# Side-chain swaps in a nanobody designed against a Streptomyces acyl carrier protein

Target acyl carrier protein: MTDSYRMISDRLRDYFGIAEALITADRTFKDLEVDSITLVELLVILEEDTGIQLSQDATALSTDLTLQQAAHFLDQACKSPTAAAGTK

Starting nanobody: QVQLQESGGGLVQPGGSLRLSCTASESSSSIVVVGWYRQISGKERELVARIYLRSDSTDYSDSVKGRFTITRDNTKNTVYLQMNSLKRGDTAVYYCNALLALDTGVDNIWGQGTQVTVSS

Structure prediction before any mutation:
């Protein structure tokens, strides 16, 4: 499990009350009954946690993503943290 | 397509006040979070304040806590940033951002920015 995955799973459990036993990397946000409103709120929480402006890349997020895919999104954003076109 | 229009920027002396407005071009229940960001010349854009439109919960950066207040007027599709006790370090272009919850996806929208200059 990556650090990004752990961050996402911890926030799903702690902020949104999703049972830890349900949180696995191959489940989608939709499988966990996370709607797009909750996904926006998660994005904001992750911005606060990382200090990285994730809103620039928000259109990459969907409730159809698995938690592993969302962890990959966060990994990519953390590698290129500038708000402008970064060194990606 | 929803668009955001900022207004209320300008020149003000240290210790003064300004109120920024961010008005959506149409009513939309898809808008979930509205935030103000600023770009100080020579620096990266940074969060100033945000408001969650369903709960009215707010967040502020440490540099503005106690001086700035974000509010909304549901009847006018408008979010305000009241800026009090302005300092020279608050000089920046201020941008409004909206995060939208679509059926399965997320989107964002940025305004064009409004200049705030704090100078004696």
């Amino acid at each position: 499990m990556t650090d990004s995955y752990r961050m996402i799973s911890d926030r799903l459990r702690d902020y949104f009350g999703i049972a830890e036993a349900l949180i696995t990397a191959d489940r989608t946000f939709k499988d966990l009954e996370v709607d797009s409103i909750t996904l926006v709120e998660l994005l904001v929480i992750l911005e606060e946690d990382t200090g990285i402006q994730l809103s620039q890349d928000a259109t990459a997020l969907s409730t159809d993503l698995t938690l592993q895919q969302a962890a990959h999104f966060l990994d990519q954003a953390c590698k290129s943290p500038t708000a402008a076109a970064g060194t990606k | 397509q929803v668009q955001l229009q900022e207004s209320g920027g300008g020149l003000v002396q240290p210790g003064g006040s300004l109120r920024l407005s961010c008005t959506a071009s149409e009513s939309s229940s898809s808008i979930v979070v509205v935030g103000w960001y600023r770009q100080i010349s020579g620096k990266e854009r940074e969060l100033v304040a945000r408001i969650y439109l369903r709960s009215d919960s707010t967040d502020y950066s440490d540099s503005v806590k106690g001086r700035f207040t974000i509010t909304r007027d549901n009847t006018k599709n408008t979010v305000y940033l009241q800026m009090n006790s302005l300092k020279r370090g608050d000089t920046a272009v201020y941008y409004c951002n909206a995060l939208l919850a679509l059926d399965t996806g997320v989107d964002n929208i940025w305004g064009q920015g409004t200049q705030v200059t704090v100078s004696s």

The site centred on the target's helical stretch from Ser36 to Glu48, hydrophobic in the middle and acidic toward its end, and extended across Gln53 to Thr63. The binder met it mainly through CDR3 and CDR2, with help from CDR1 and the framework. Numbering is sequential along each chain and follows no antibody scheme.

All structures and all judgments of binding were computed, not measured. Each variant was built on and compared with the template, the best design up to that point.

## CDR3 and target Ser36, Ile37 and Ser55

Predicted binding after swapping asparagine 97 to glutamine and glycine 105 to threonine, both in CDR3, was better than that of the starting design. Asn97 had only grazed target Ser55, whereas the longer Gln97 hydrogen-bonded to it. Position 105 stayed at the fringe of target Ser36, Leu61 and Ser62. The contacts pointed to Gln97, although this variant could not separate the swaps. Both entered the template.

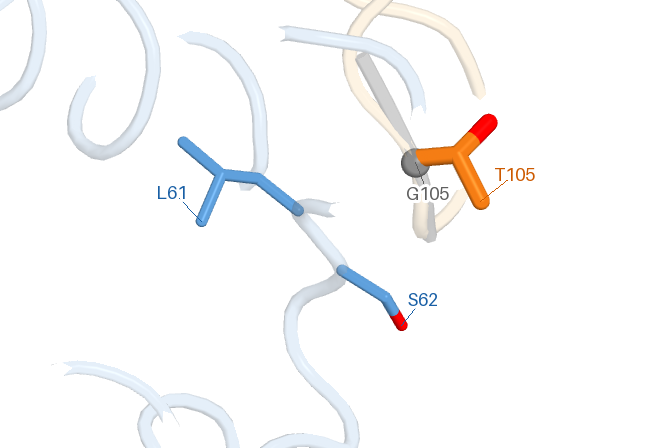
Glycine 105 to threonine near target Leu61 and Ser62, with the old residue in gray, the new in orange and the target in blue. The close-ups each come from a single predicted structure, whose polar contacts are dashed; the text follows the consensus of the predictions, so the two can differ.

When the binder carried alanine 101 to serine in CDR3, its predicted affinity fell sharply. Ala101 had nestled against target Ser36 and Ile37, but the variant could not be placed reliably on the target. This snug spot may have had no room or partner for a hydroxyl.

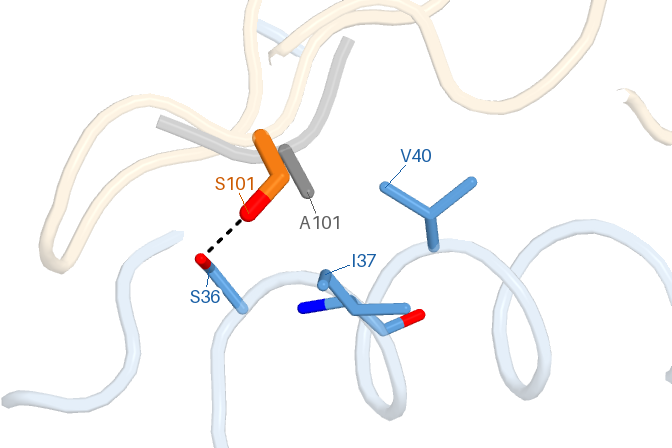
Alanine 101 to serine, with target Ser36, Ile37 and Val40.

## CDR2 along the helix

For arginine 50 to glycine with arginine 54 to lysine, the computed verdict was strongly unfavorable. Arg50 had lain against target Val44 and formed a salt bridge with Glu47, while Arg54 had rested on target Ile37. The binder shifted to another pose, in which Gly50 merely brushed target Ile37 and Lys54 target Gln56. Losing the salt bridge plausibly contributed, but neither swap was tested alone.

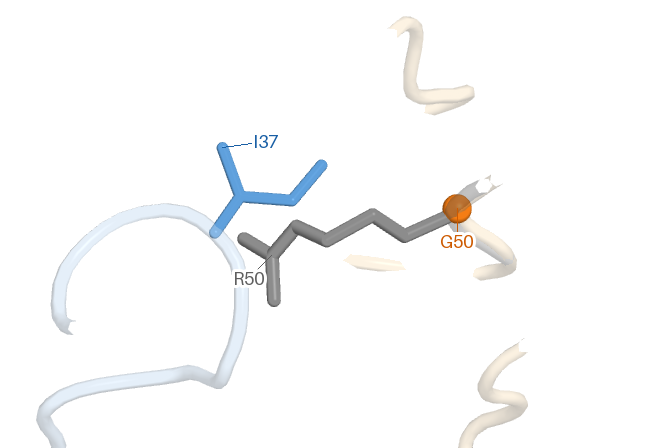
Arginine 50 to glycine near target Ile37, with the old binder laid onto the new pose.

## CDR3 beside target Ser55 to Asp64

The variant with threonine 104 to asparagine and threonine 105 to valine was predicted to perform on par with the template, which was retained. Asn104 kept the main-chain pairing with target Thr63 and traded the other hydrogen bonds of Thr104, to target Ser62 and Thr63, for one to Asp64. Val105 settled against target Ser62, and the backbone bond to target Ser36 passed from binder Leu102 to Asp103. These exchanges apparently balanced out.

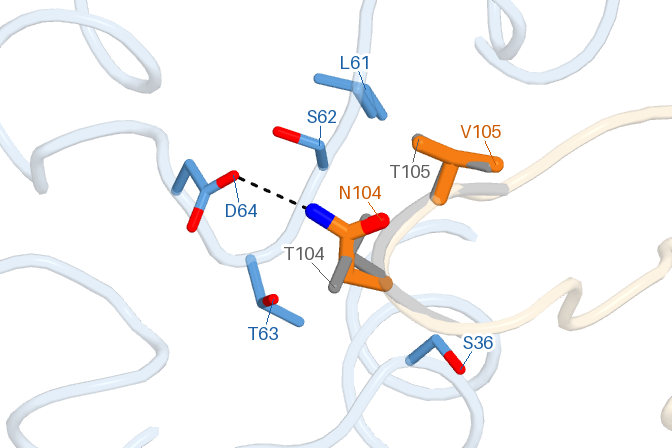
Threonine 104 to asparagine and threonine 105 to valine, with target Ser36 and Leu61 to Asp64.

Asparagine 108 to aspartate produced looser predicted binding. Asn108 had hydrogen-bonded to the backbone of target Ser55, whereas Asp108 simply lay against target Ser55, Gln56 and Ala58. An amide can donate a hydrogen bond and a carboxylate cannot, which probably explained the loss.

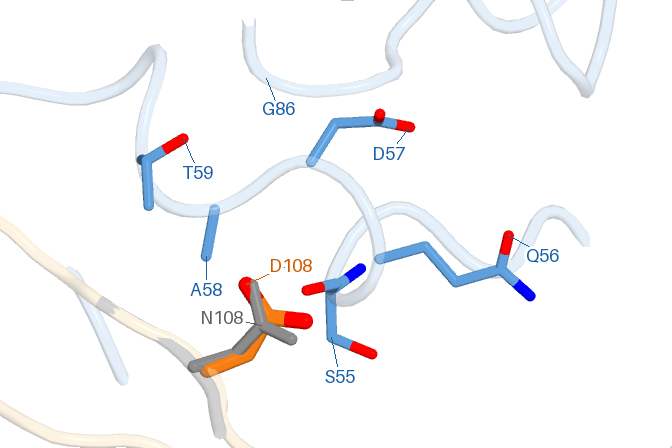
Asparagine 108 to aspartate, with target Ser55 to Thr59.

Modelled binding after returning threonine 105 to glycine matched that of the template, so Thr105 stayed. Either residue only skimmed target Ser36, Leu61 and Ser62. Because this variant differed from the starting design only by Gln97, it indicated that the glutamine had supplied the earlier gain.

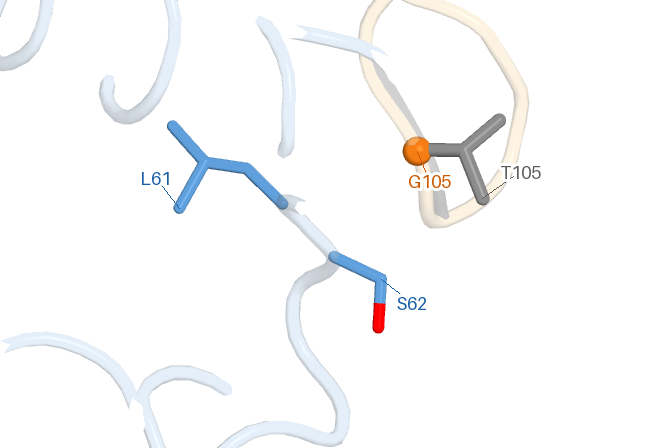
Threonine 105 to glycine beside target Leu61 and Ser62.

With leucine 100 to glycine and threonine 104 to asparagine, expected affinity dropped steeply. Position 100 hardly reached target Val40 before or after. Asn104 again bonded to target Thr63 and Asp64, and binder Asp103 again replaced Leu102 at target Ser36. The contacts did not explain the drop. Since Asn104 had been tolerated alongside Val105, suspicion fell on Gly100, which may have left CDR3 too flexible.

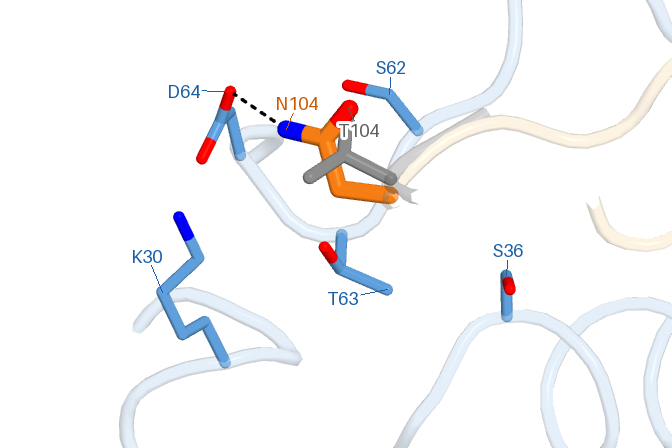
Threonine 104 to asparagine, with target Ser36, Ser62, Thr63 and Asp64.

## CDR2 and the target's glutamates

For tyrosine 52 to histidine, the predicted verdict was favorable. Tyr52 had covered target Val44 and hydrogen-bonded to Glu48. His52 remained on target Val44 but bonded to Glu41, toward the other end of the helix. The smaller ring, with its nitrogen donor, seemed better placed to combine packing with a bond to a carboxylate. His52 joined the template.

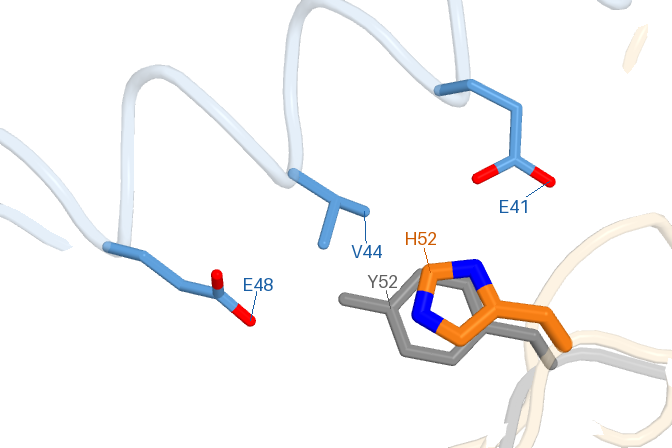
Tyrosine 52 to histidine, with target Glu41, Val44 and Glu48.

The arginine 50 to glutamate variant performed worse than the template in the prediction. Arg50 had paired with target Glu47 and Glu48 while leaning on Val44. Glu50 lost the salt bridges, kept only a glancing contact with target Val44, and brought negative charge toward an acidic patch. A backbone bond gained between binder Thr104 and target Ser62 evidently did not compensate.

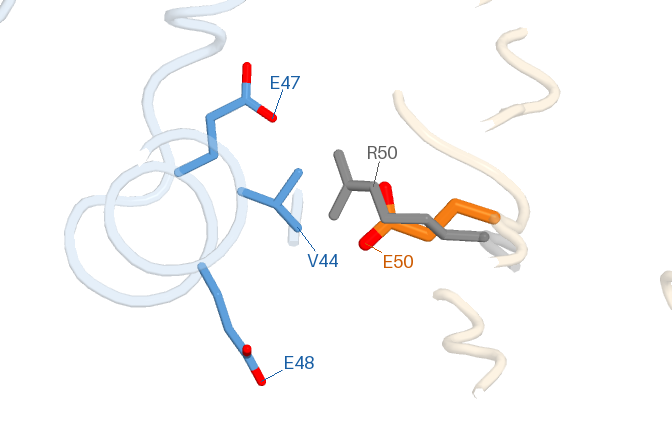
Arginine 50 to glutamate, with target Val44, Glu47 and Glu48.

## CDR3 over the hydrophobic patch and its rim

Aspartate 107 to arginine gave equivalent computed binding and was not adopted. Asp107 had only grazed target Ala58 and Thr59, and Arg107 found no lasting partner. Binder Val106 slipped off target Ala58. Reversing the charge probably mattered little because position 107 lay at the margin of the site.

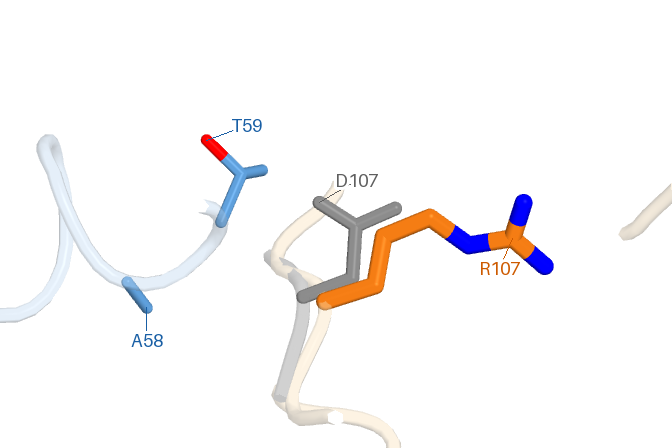
Aspartate 107 to arginine near target Ala58 and Thr59.

Predicted binding after alanine 101 to arginine and valine 106 to alanine was far worse than that of the template. Ala101 had fitted against target Ser36 and Ile37, and Val106 had covered target Leu39, Val40, Ala58 and Leu61. No dependable model of the complex emerged. Crowding at position 101, lost hydrophobic bulk at 106, or both could have been responsible.

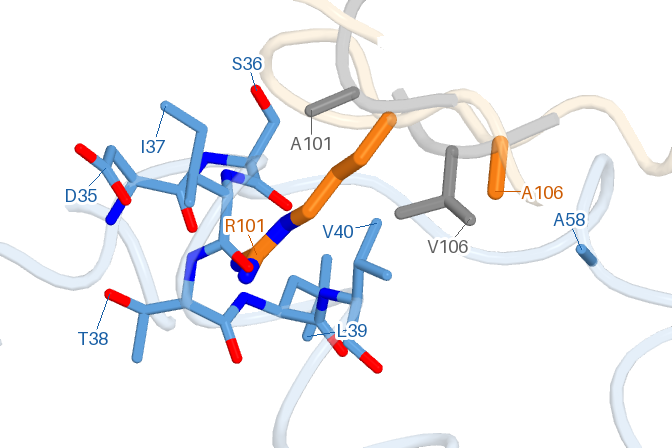
Alanine 101 to arginine and valine 106 to alanine, laid onto the earlier design's pose, with target Asp35 to Val40 and Ala58.

When the binder carried leucine 99 to tyrosine, its expected affinity rose. Leu99 had touched target Val40 and Ser55. Tyr99 kept these, spread across target Leu43, Val44, Glu47 and Ala58, and hydrogen-bonded to Glu47 and the Ser55 backbone. A ring tipped with a hydroxyl appeared to suit this hydrophobic surface with its polar border.

Nearby, binder Asn108 settled onto target Ser55 and binder Thr104 bonded to target Ser62. Binder Gln97 lost its bond to target Ser55, and binder Val106 its contact with target Ala58. Tyr99 was carried forward.

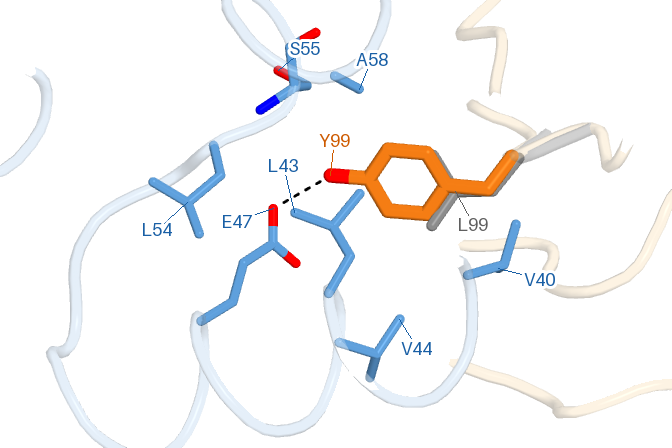
Leucine 99 to tyrosine, with target Val40, Leu43, Val44, Glu47, Ser55 and Ala58.

For valine 106 to threonine, the modelled verdict was unfavorable. Thr106 kept the main-chain pairing with target Leu61 and added a hydrogen bond to its backbone, but packed against target Leu39, Val40 and Leu43 instead of Leu39, Val40 and Leu61. Binder Tyr99 left target Ala58, while binder Gln97 and Trp110 reached target Ser55. Burying a hydroxyl among hydrophobic side chains probably cost more than the new bond repaid.

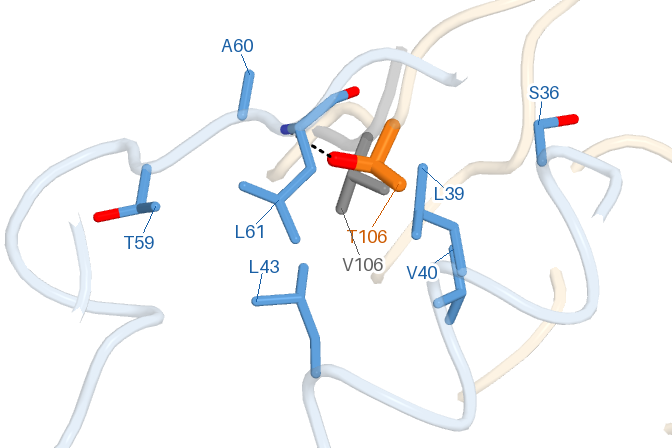
Valine 106 to threonine, with target Leu39, Val40, Leu43 and Leu61.

The threonine 105 to glycine variant, rebuilt on the current template, was predicted to perform on par with it and was set aside. Position 105 remained peripheral. Binder Val32 gained contact with target Glu41, while binder Thr104 lost its bond to target Ser62 and binder Val106 its packing on target Leu61, all without evident consequence.

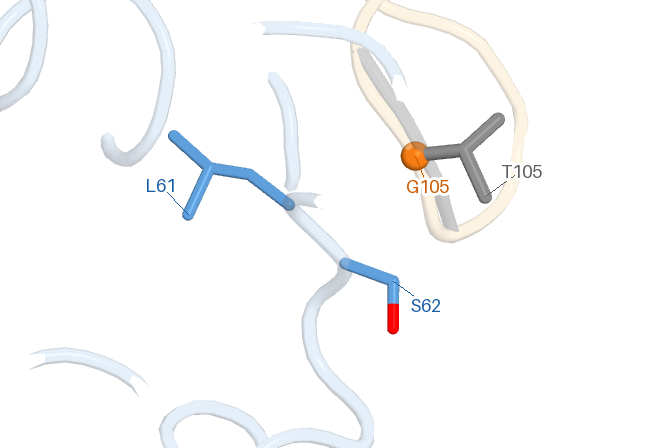
Threonine 105 to glycine, with target Leu61 and Ser62.

Leucine 102 to isoleucine produced weaker computed binding. Leu102 had hydrogen-bonded to target Ser36 through its backbone, and Ile102 scarcely met that residue. Branching next to the main chain may have altered the loop's shape. A new contact between binder framework Glu44 and target Ala84 did not offset the change.

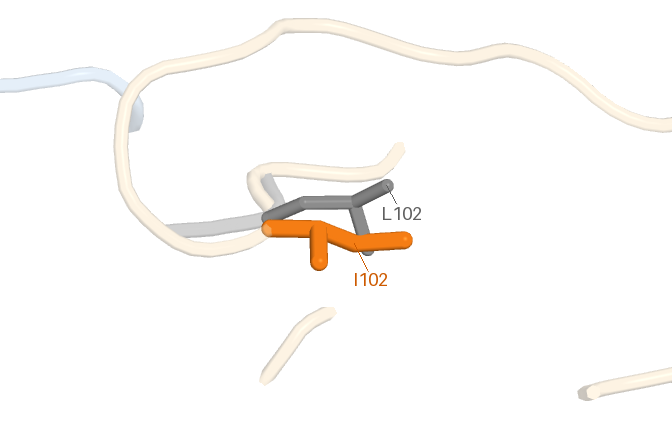
Leucine 102 to isoleucine, with no target residue close enough to be drawn.

Predicted binding after threonine 105 to lysine was level with that of the template, which stood unchanged. Lys105, like Thr105, only skirted target Ser36, Leu61 and Ser62. Binder Val106 regained target Ala58, and binder Leu102 lost its bond to target Ser36, suggesting that this bond alone did not explain the Ile102 result.

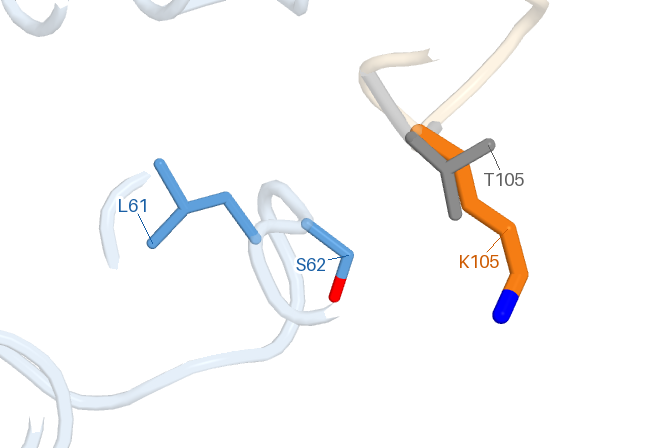
Threonine 105 to lysine near target Leu61 and Ser62.

With threonine 105 to glycine and valine 106 to isoleucine, expected affinity held steady, and neither swap was kept. Gly105 stayed at the fringe. Ile106 covered target Leu39, Val40 and Leu61 as valine had, although its main-chain pairing with Leu61 disappeared, as did the bond from binder Thr104 to target Ser62. Preserved hydrophobic packing seemed sufficient.

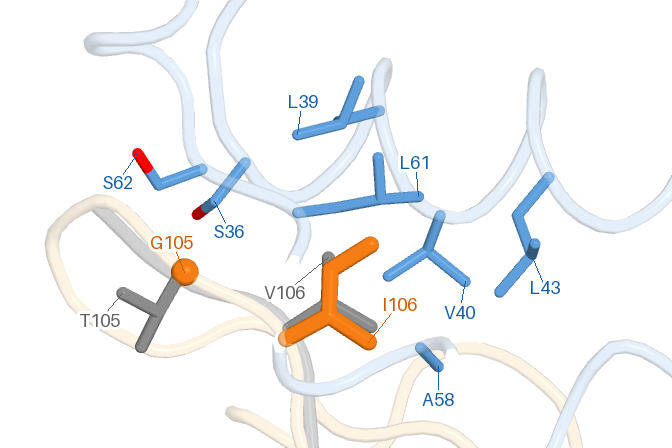
Threonine 105 to glycine and valine 106 to isoleucine, with target Leu39, Val40, Leu61 and Ser62.

## The interface as a whole

The best design carried His52, Gln97, Tyr99 and Thr105. It was predicted to bind far better than the starting nanobody, and its interface was modelled with confidence.

Best design: QVQLQESGGGLVQPGGSLRLSCTASESSSSIVVVGWYRQISGKERELVARIHLRSDSTDYSDSVKGRFTITRDNTKNTVYLQMNSLKRGDTAVYYCQAYLALDTTVDNIWGQGTQVTVSS

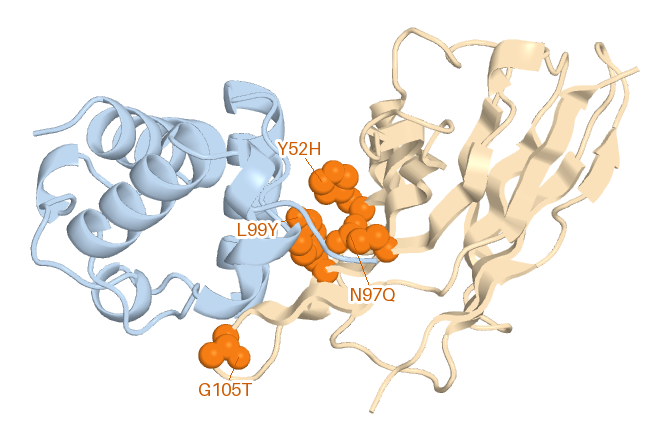
The final complex, with the target in pale blue, the binder in pale orange and side chains differing from the start as orange spheres.

The predictions favored a binder that covered the target's hydrophobic patch and satisfied its polar border. At binder position 99, they preferred tyrosine, spanning target Val40, Leu43 and Val44 and bonding to Glu47. At binder position 106, they preferred valine or isoleucine to threonine against target Leu39, Val40 and Leu61.

The target's glutamates were best met by positive charge or a hydrogen-bond donor, with binder Arg50 at Glu47 and binder His52 at Glu41. Near target Ser55, amides were favored: binder Asn108 and, at least before Tyr99 arrived, Gln97. Binder Ala101 suited the spot beside target Ser36 and Ile37, whereas binder position 105 accepted varied side chains and 107 either charge.

The predictions argued against acidic residues at binder positions 50 and 108, serine at 101 and isoleucine at 102. Glycine at 50 or 100, arginine at 101 and alanine at 106 were also suspect, though each appeared only alongside another swap.